# Shaping an antibody Fv against a halobacterial acyl-CoA thioesterase

A phenylalanine at the start of a short helix marks the site considered here, on an acyl-CoA thioesterase from Halobacteriales. Around it lie arginines, a loop bearing methionine and glutamine, and a second aromatic ring with acidic neighbours. Every structure and binding outcome below is a computational prediction, not a measurement.

Target sequence: MEEIFENRVRFAETDMQGIVFYGNYLTYQDETVSEYLRRIGYGYATMEAADWDVHVVGVDLDYRGQATFGDVVGNAIRVTAIGDASITYEYAAHRKPETDDEEPELLAEGTLTHVAVDAATGSPTTVPEGFREAVAGFQEEAPDR

Starting antibody Fv: VH: EVKLVESEGGLVQPGSSMKFSCTASGFTFGSHVMAWVRQVPGKGLEWVANIYGNGERKDYLDSLKSRFIISRDNAKNILYLQMSSLKSEDTATYYCARLSIGGALDYWGQGTTLTVSS VL: DIVMTQSQKFMSTSVGDRVSVTCKASQNIRNDVAWYQQKPGQSPKALIYSASTRYSGVPDRFTGSGSGTDFTLTINNVQSEDLAYFCQQDYTRHLTFGGGTKLEIK

Modelled complex:
């Protein structure tokens, strides 16, 4: 799974014990998926111009470790499955080591599900074939379907 | 009103140890990250260490972490700085300070002076 | 560590003037900058955080600006006291300060 987005933990994102407040991982994930879509040529402006959009319909996150103020977080995402109208991603966030002899530490992992919608009506629509091709061309491991 | 009052400073010889305390009042002490910052005469400010609310997490200036220990007593509202193997370059005014949500130090004590001289 | 550079150590000015104190970071630090005022014989006083947000009670003659690497504290209507101004970054856990800029008031 390729790192798509990197962020440094800001003081304001932590609690009084210096640990990233768990809700901020949703923000990190959102920035990561936005960057992923931009990289494959399907940023939100591009989708709107082509009369479709994606809506988040589900998120699952499990918290495996803790990050603190000033830590550097590597955010990875990939598409695991594309249904008729759904796009499923897997997401992971790791604390990047300060030295070469340390391994990244898993902080959070989970899934995100989009539904493709018609931009005008908001109703579910078929995921465009160009999107499927862009994902398959970008990722080392092609999604299911 | 927020108040931070450092203990009395001193003159010590190189190699000595010293401990500063800072008594806090006017806010919920255990809910704030606290810091020590020092100011060398004729120079700017140098951050020394942070200690987080429950006292378990600490950050230090790398060059000092082998010799300096920050700690807190939340029951007594006291911040501490234990300094060992003191060198002449540790001569400075030491400030107790509170980190605000924005990452700046919004309240400072009056400062206490350490002089390390033979 | 991130070096914060205040290239002017001293600035001459007059009461009522507008002055700009500059601070340059050694890397992009977004808007994670604070500004402090220090009077002779006193501890620093926080003026600005997040590059441009004033602390409560700070007069509006103090304005912070900038992002990335270049930051400015603008002081309108300079007062008749000798004052020093310091920038500080909180982008990393190892906080660092600029060397300071002292205003010399004529």
């Amino acid at each position: 799974m390729e790192e798509i987005f990197e962020n440094r933990v800001r003081f304001a994102e932590t609690d009084m014990q210096g640990i990233v407040f768990y809700g901020n991982y949703l923000t990190y994930q959102d920035e990561t998926v936005s960057e992923y879509l931009r990289r494959i040529g399907y940023g939100y402006a591009t989708m709107e111009a082509a009369d479709w959009d994606v809506h988040v319909v589900g998120v699952d996150l499990d918290y495996r470790g803790q990050a603190t103020f000033g830590d550097v977080v590597g955010n990875a995402i990939r598409v695991t499955a594309i249904g008729d109208a759904s796009i499923t991603y897997e997401y992971a966030a790791h604390r990047k080591p300060e030295t070469d002899d340390e391994e990244p530490e898993l902080l959070a992992e989970g899934t995100l599900t989009h539904v493709a919608v018609d931009a005008a009506t908001g109703s579910p629509t078929t995921v465009p074939e160009g999107f499927r091709e862009a994902v398959a061309g970008f990722q080392e491991e092609a999604p299911d379907r | 009103e927020v108040k931070l009052v450092e203990s009395e400073g001193g003159l010590v010889q190189p190699g000595s140890s010293m401990k500063f305390s800072c008594t806090a009042s006017g806010f919920t002490f255990g809910s704030h990250v606290m810091a020590w910052v020092r100011q060398v005469p004729g120079k700017g400010l140098e951050w020394v260490a942070n200690i987080y609310g429950n006292g378990e997490r600490k950050d230090y200036l790398d060059s000092l972490k082998s010799r300096f220990i920050i700690s807190r007593d939340n029951a007594k509202n006291i911040l501490y700085l234990q300094m060992s193997s003191l060198k002449s370059e540790d001569t400075a005014t030491y400030y107790c300070a509170r980190l605000s949500i924005g990452g700046a130090l919004d309240y400072w004590g009056q400062g206490t002076t350490l002089t390390v001289s033979s | 560590d991130i070096v914060m550079t205040q290239s002017q150590k001293f600035m001459s000015t007059s009461v009522g003037d507008r002055v700009s104190v500059t601070c340059k970071a050694s890397q992009n630090i977004r808007n994670d900058v604070a500004w402090y005022q220090q009077k002779p014989g006193q501890s620093p006083k926080a003026l600005i955080y997040s590059a441009s947000t004033r602390y409560s009670g700070v007069p509006d003659r103090f304005t912070g600006s900038g992002s990335g690497t270049d930051f400015t504290l603008t002081i309108n209507n300079v007062q008749s006291e000798d004052l020093a101004y310091f920038c500080q970054q909180d982008y990393t856990r190892h906080l660092t300060f600029g060397g300071g800029t002292k205003l010399e008031i004529k």

Numbering runs sequentially along each chain, not by an antibody convention. Binder residues are labelled heavy-chain or light-chain, and all others belong to the target. Each variant is built on and compared with the current lead, initially the starting design.

## 1. Light-chain Y91W

Light-chain Tyr91, in CDR-L3, rests against Arg8. With Y91W, the modelled binder appears to bind less tightly. No reliable pose emerges, and the mutation is dropped. Tryptophan can stack on arginine, but its larger ring may not fit here.

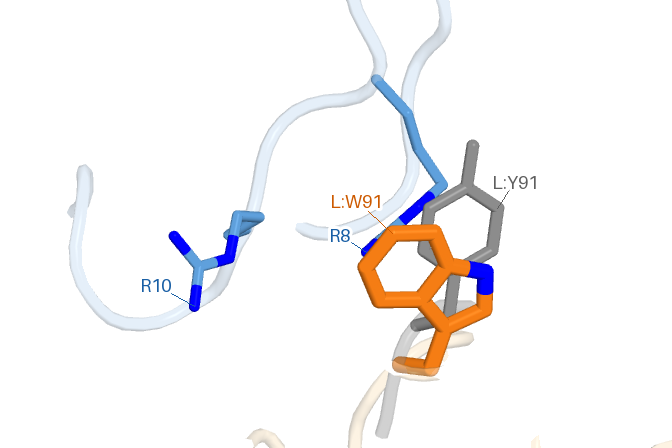
Light-chain Y91W near Arg8 and Arg10, with the old side chain gray, the new one orange and target residues blue. Only one of the repeated predictions is pictured each time, with dashes for its possible hydrogen bonds; the text counts only contacts that most of the models share.

## 2. Heavy-chain R57Y and light-chain Y91W

Heavy-chain Arg57, in CDR-H2, lies against Thr68, and light-chain Tyr91 against Arg8. Owing to these mutations, the predicted complex weakens greatly. Its arrangement is uncertain, and neither is kept. The loss exceeds that from Y91W alone, suggesting that a rigid ring substitutes poorly for the flexible arginine.

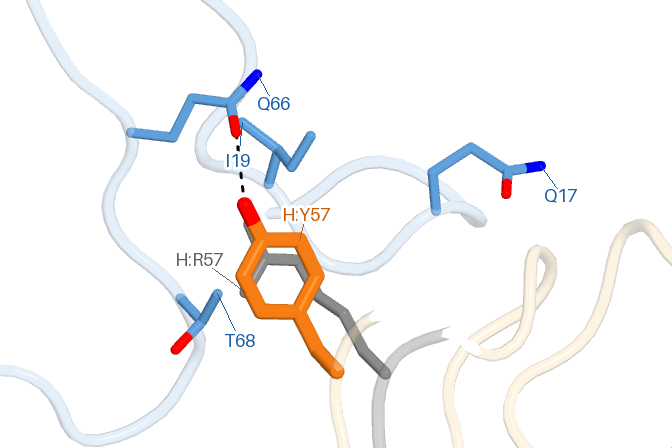
Heavy-chain R57Y beside Gln17, Ile19, Gln66 and Thr68.

## 3. Heavy-chain I101R and light-chain R30F

Heavy-chain Ile101, in CDR-H3, grazes Phe11 and Ala12. Light-chain Arg30, in CDR-L1, presses against Arg10 despite their like charges. Carrying both mutations, the binder forms a predicted interaction that roughly matches that of the current lead, which stands. The new arginine hydrogen-bonds to the Thr14 backbone, while the phenylalanine only brushes Arg10. The added bond and relieved repulsion may offset the lost packing.

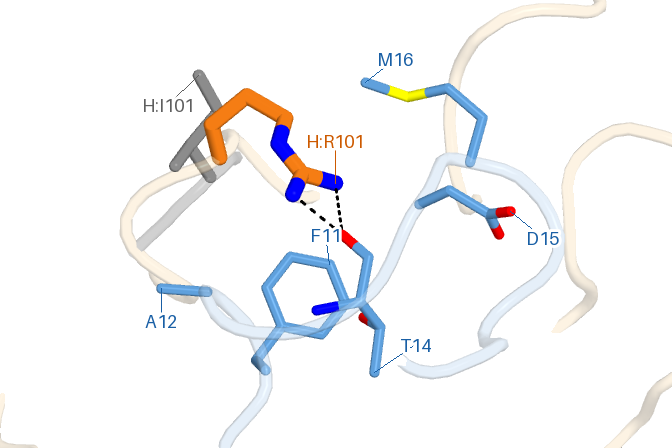
Heavy-chain I101R with Phe11, Ala12, Thr14, Asp15 and Met16.

## 4. Heavy-chain Y52E/S100R

Heavy-chain Tyr52, in CDR-H2, covers Gln17 and Gly18, while heavy-chain Ser100, in CDR-H3, skims Phe11. Should the binder carry Y52E/S100R, its affinity is expected to fall sharply. The variant cannot be placed with confidence and is discarded. Trading a ring for a carboxylate and introducing a long cation beside Phe11 could each disturb these largely uncharged contacts.

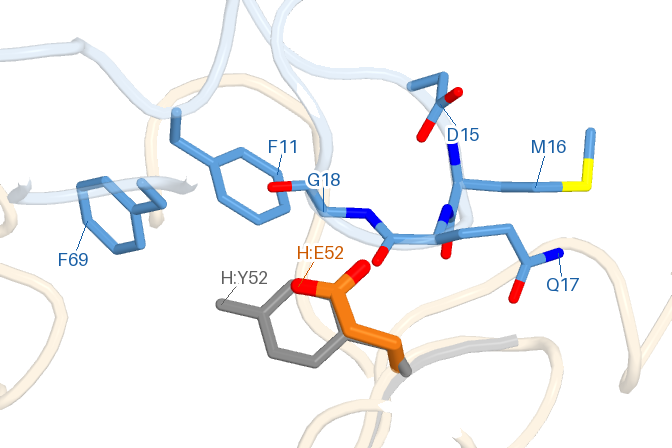
Heavy-chain Y52E, laid onto the earlier pose, with Phe11, Met16, Gln17, Gly18 and Phe69.

## 5. Heavy-chain S31E

Heavy-chain Ser31, in CDR-H1, scarcely reaches Met16. Introducing S31E increases the predicted affinity, and this variant becomes the current lead. The glutamate now packs against Met16. Because methionine is uncharged, the benefit probably comes from the longer side chain's reach and not from charge pairing.

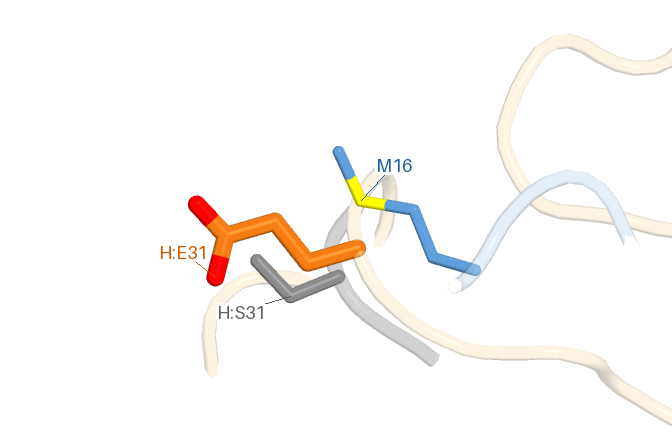
Heavy-chain S31E beside Met16.

## 6. Light-chain R30Y/R93K

Light-chain Arg30 lies against Arg10 and, in the current lead, hydrogen-bonds to the Arg8 backbone. Light-chain Arg93, in CDR-L3, contacts Phe69 and Gly70, bonds to the Phe69 backbone and forms salt bridges with Asp71 and Glu98. Compared with the current lead, R30Y/R93K produces much looser predicted binding. No dependable pose is found, and the pair is dropped. Lysine keeps the charge but lacks arginine's broad hydrogen-bonding group, although the tyrosine could equally be responsible.

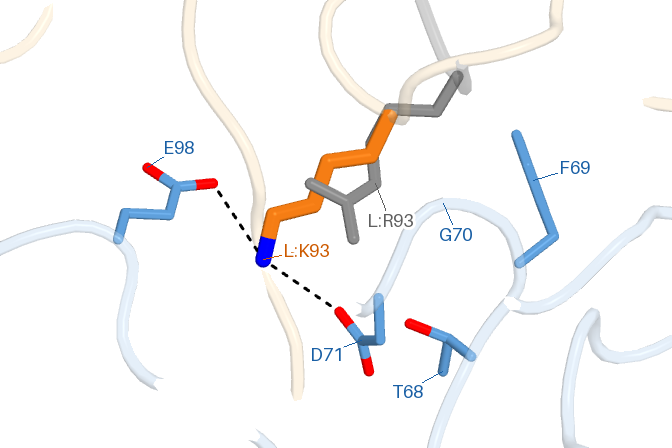
Light-chain R93K with Thr68, Phe69, Gly70, Asp71 and Glu98.

## 7. Heavy-chain E31N/S100G

Heavy-chain Glu31 rests on Met16, and heavy-chain Ser100 lightly touches Phe11. With E31N/S100G, the modelled binder appears to bind less tightly, so the current lead stays. The asparagine hydrogen-bonds to Gln17, and the glycine grazes Phe11 and Met16. Heavy-chain His32 and Val33 engage the Met16–Gln17 loop, while heavy-chain Tyr52, Gly53 and Asn54 lose contacts with it. This shift from CDR-H2 toward CDR-H1 seems to cost more than it returns.

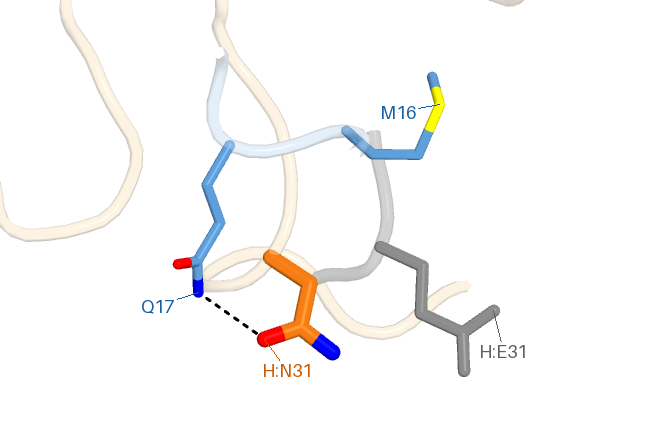
Heavy-chain E31N beside Met16 and Gln17.

## 8. Heavy-chain I101H

Heavy-chain Ile101 makes only glancing contact with Phe11 and Ala12. Owing to I101H, the predicted complex weakens, and the mutation is not retained. The histidine finds no stable partner on the target, so in this loop it apparently gives up a little nonpolar contact for nothing.

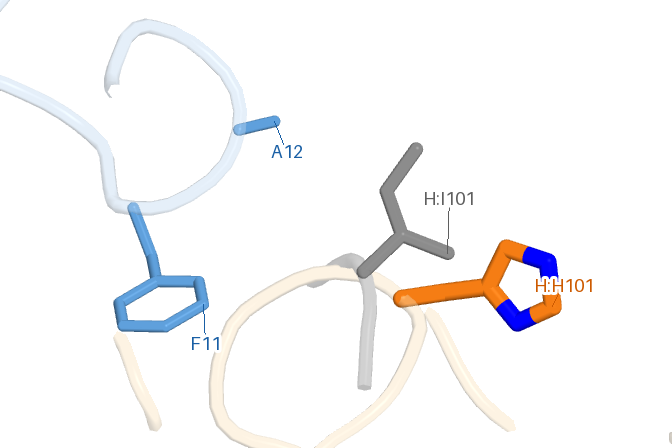
Heavy-chain I101H near Phe11 and Ala12.

## 9. Heavy-chain G53H and light-chain D32Y

Heavy-chain Gly53, in CDR-H2, shares a backbone hydrogen bond with Met16. Light-chain Asp32, in CDR-L1, forms a salt bridge with Arg10. Carrying both mutations, the binder forms a predicted interaction far weaker than that of the current lead. The pose is unresolved, and both are discarded. Histidine may crowd the close backbone approach that glycine allows, and tyrosine cannot balance the charge of Arg10.

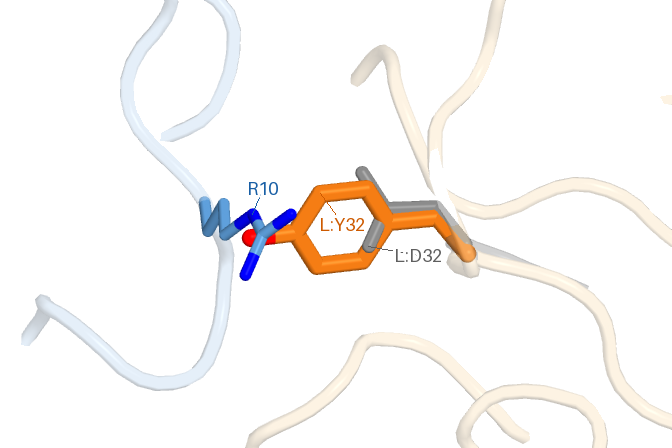
Light-chain D32Y, laid onto the earlier pose, beside Arg10.

## 10. Heavy-chain S100N/G102Y

In CDR-H3, heavy-chain Ser100 brushes Phe11, and heavy-chain Gly102 brushes Phe11 and Ala12. Should the binder carry S100N/G102Y, its affinity is expected to rise, and both mutations enter the current lead. The asparagine remains peripheral, but the tyrosine settles against Ala12, and heavy-chain Tyr52 gains contact with Met16. Fuller coverage of nonpolar surface is a plausible cause, though neither mutation is tested alone.

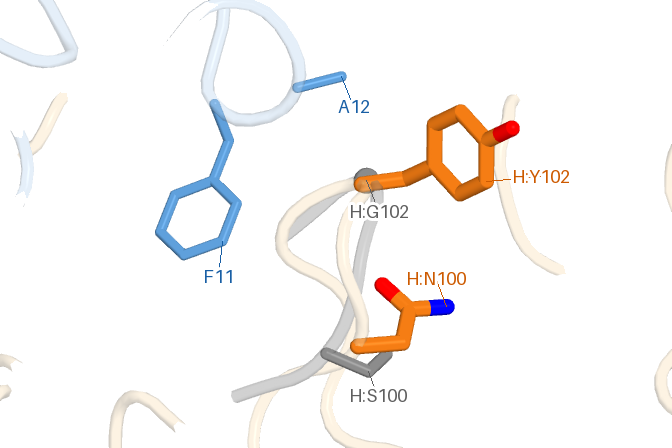
Heavy-chain S100N/G102Y beside Phe11 and Ala12.

## 11. Heavy-chain I101H and light-chain L95F

Heavy-chain Ile101 now shares a backbone hydrogen bond with Ala12, and light-chain Leu95, in CDR-L3, lies against Phe69. Introducing these mutations increases the predicted affinity, and both are carried forward. The histidine packs against Ala12 and bonds to its backbone. The phenylalanine keeps the Phe69 contact, and light-chain Arg93 packs against Gly70 again. Since I101H alone was unfavourable in variant 8, either the altered CDR-H3 now positions it better or L95F supplies the gain.

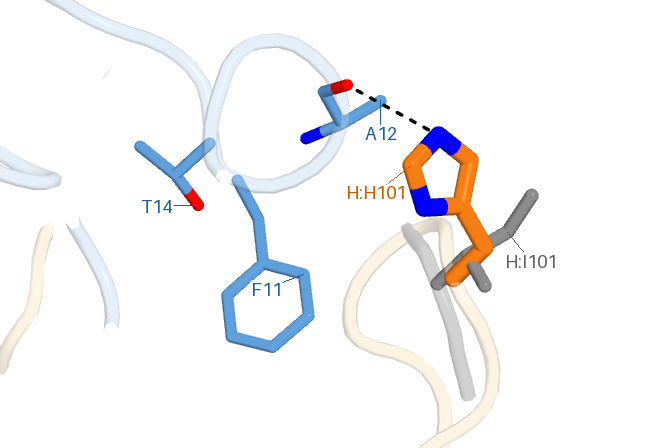
Heavy-chain I101H with Phe11, Ala12 and Thr14.

## 12. Heavy-chain Y102S and light-chain R93K

Heavy-chain Tyr102 covers Ala12, while light-chain Arg93 engages Phe69, Gly70, Asp71 and Glu98. Compared with the current lead, this pair produces roughly equivalent predicted binding and is not adopted. The serine only skims Phe11 and Ala12, the lysine retains just its packing on Phe69, and heavy-chain His101 loses its hold on Ala12. The contacts do not explain why so much loss is tolerated, but the result suggests that neither original side chain is indispensable here.

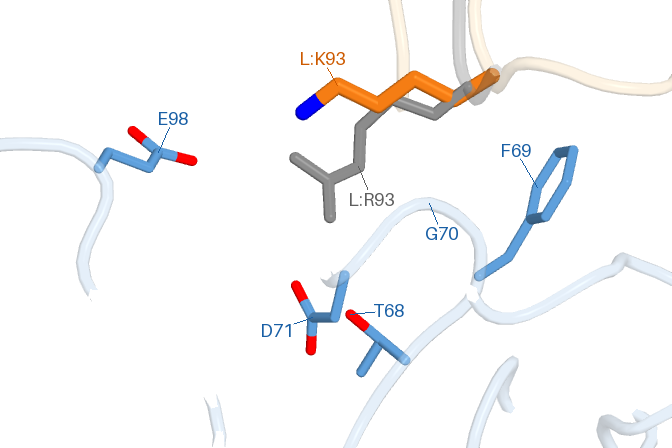
Light-chain R93K with Thr68, Phe69, Gly70, Asp71 and Glu98.

## 13. Light-chain D32Y/Y91Q

Light-chain Asp32 pairs with Arg10, and light-chain Tyr91 leans on Arg8. With D32Y/Y91Q, the modelled binder appears to bind far less tightly, and the variant is set aside. The new tyrosine meets Arg10 without a salt bridge, and the glutamine merely grazes Arg8, Val9 and Phe69. Light-chain Arg30 and Asn31 lose their Arg10 contacts, though heavy-chain Arg57 reaches Gly18. A loosened grip on both target arginines probably accounts for the loss.

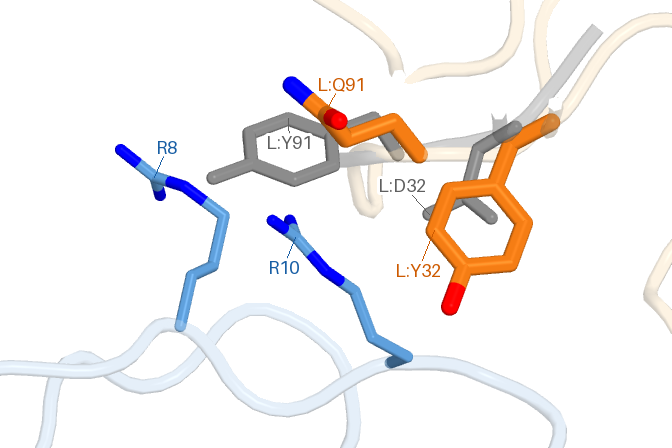
Light-chain D32Y/Y91Q beside Arg8 and Arg10.

## 14. Heavy-chain L105M and light-chain D90I

Heavy-chain Leu105, in CDR-H3, has no lasting target contact, and light-chain Asp90, in CDR-L3, just reaches Phe11 and Phe69. Owing to these mutations, the predicted complex strengthens, making this the current lead. The isoleucine packs against Phe11, as light-chain Phe95 now does too. A hydrocarbon side chain likely suits this aromatic surface better than a carboxylate. The methionine makes no steady contact, but could contribute indirectly.

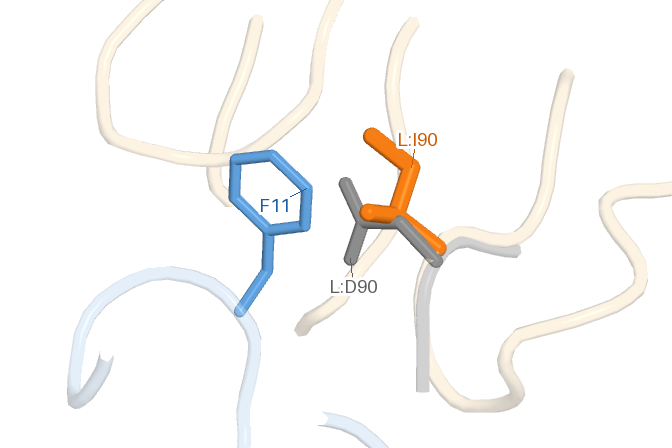
Light-chain D90I beside Phe11.

## 15. Heavy-chain Y52L and light-chain Y91V

Heavy-chain Tyr52 spans Met16, Gln17 and Gly18, and light-chain Tyr91 rests on Arg8. Carrying both mutations, the binder forms a predicted interaction much weaker than that of the current lead, which is retained. The leucine contacts Thr68 and Phe69 instead, and the valine only brushes Arg8, Val9 and Gly70. Heavy-chain Gly30 and Val33 take up the Met16–Gln17 loop as heavy-chain Glu31, Gly53 and Asn54 lose contacts there. The shift resembles that in variant 7, and suggests that the tyrosines help keep the binder in register.

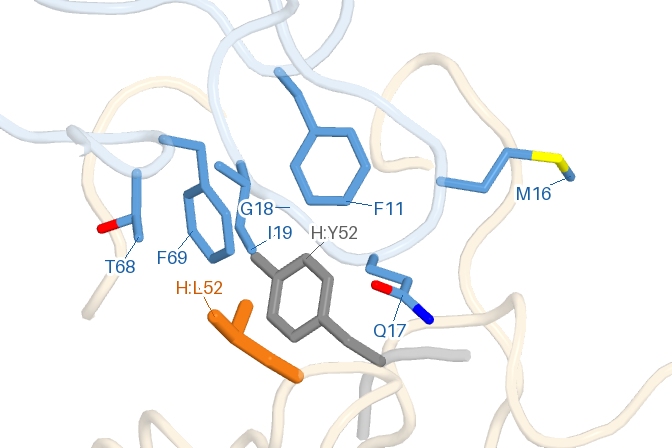
Heavy-chain Y52L with Phe11, Met16, Gln17, Gly18, Thr68 and Phe69.

## 16. Heavy-chain Y102W and light-chain D32I

Heavy-chain Tyr102 sits against Ala12, and light-chain Asp32 bridges to Arg10. Should the binder carry both mutations, its affinity is expected to fall steeply, so neither is kept. The tryptophan hardly touches Phe11 and Ala12, and heavy-chain Tyr52 leaves Met16. The isoleucine packs against Arg10, but light-chain Arg30 and Asn31 again lose their contacts with it. This repeated pattern points to the missing aspartate, although the bulkier ring may add to the loss.

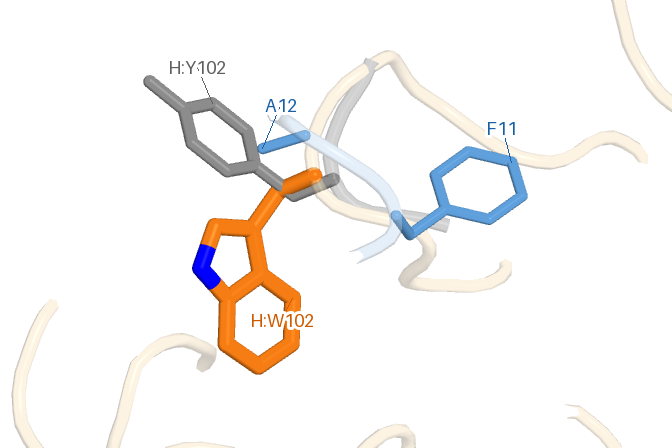
Heavy-chain Y102W near Phe11 and Ala12.

## What the target wants from a binder

The best design is variant 14, which carries heavy-chain S31E/S100N/I101H/G102Y/L105M and light-chain D90I/L95F. It is predicted to bind far better than the starting design, with a confidently modelled interface.

Final sequence: VH: EVKLVESEGGLVQPGSSMKFSCTASGFTFGEHVMAWVRQVPGKGLEWVANIYGNGERKDYLDSLKSRFIISRDNAKNILYLQMSSLKSEDTATYYCARLNHYGAMDYWGQGTTLTVSS VL: DIVMTQSQKFMSTSVGDRVSVTCKASQNIRNDVAWYQQKPGQSPKALIYSASTRYSGVPDRFTGSGSGTDFTLTINNVQSEDLAYFCQQIYTRHFTFGGGTKLEIK

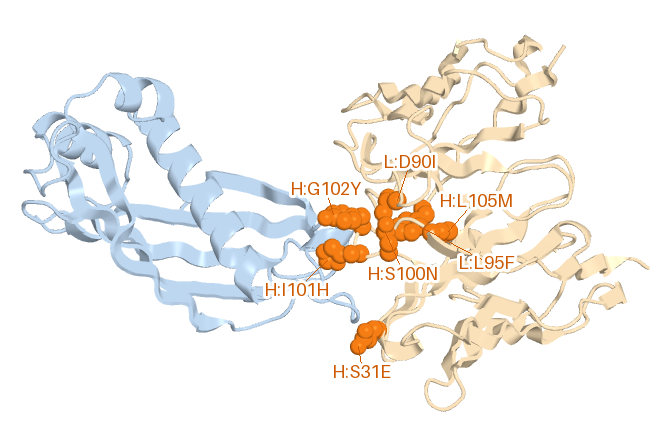
The final complex, with the target pale blue, the binder pale orange and side chains that differ from the start as orange spheres.

The predictions favour nonpolar side chains around Phe11 and Phe69. Heavy-chain Val33 and Leu99 and light-chain Ile90 enclose Phe11, while light-chain Phe95 touches both rings. Heavy-chain His101 and Tyr102 cover Ala12, although the value of the histidine may depend on its neighbours, and the tyrosine appears replaceable.

Along the Met16–Gly18 loop, the favoured arrangement is a long side chain at heavy-chain 31, tyrosine at 52, glycine at 53 and a hydrogen-bonding asparagine at 54, with heavy-chain Arg57 nearby on Thr68. Arg10 is best met by the negative charge of light-chain Asp32, supported by light-chain Asn31, and Arg8 by light-chain Tyr91. Light-chain Arg93 complements Asp71 and Glu98, though lysine is tolerated in one setting.

The predictions argue against removing the charge at light-chain 32, enlarging or shrinking light-chain Tyr91, replacing heavy-chain Tyr52, or shifting the Met16–Gln17 loop away from CDR-H2. Most of these cautions come from paired mutations, so they apply more firmly to the combinations than to any single residue.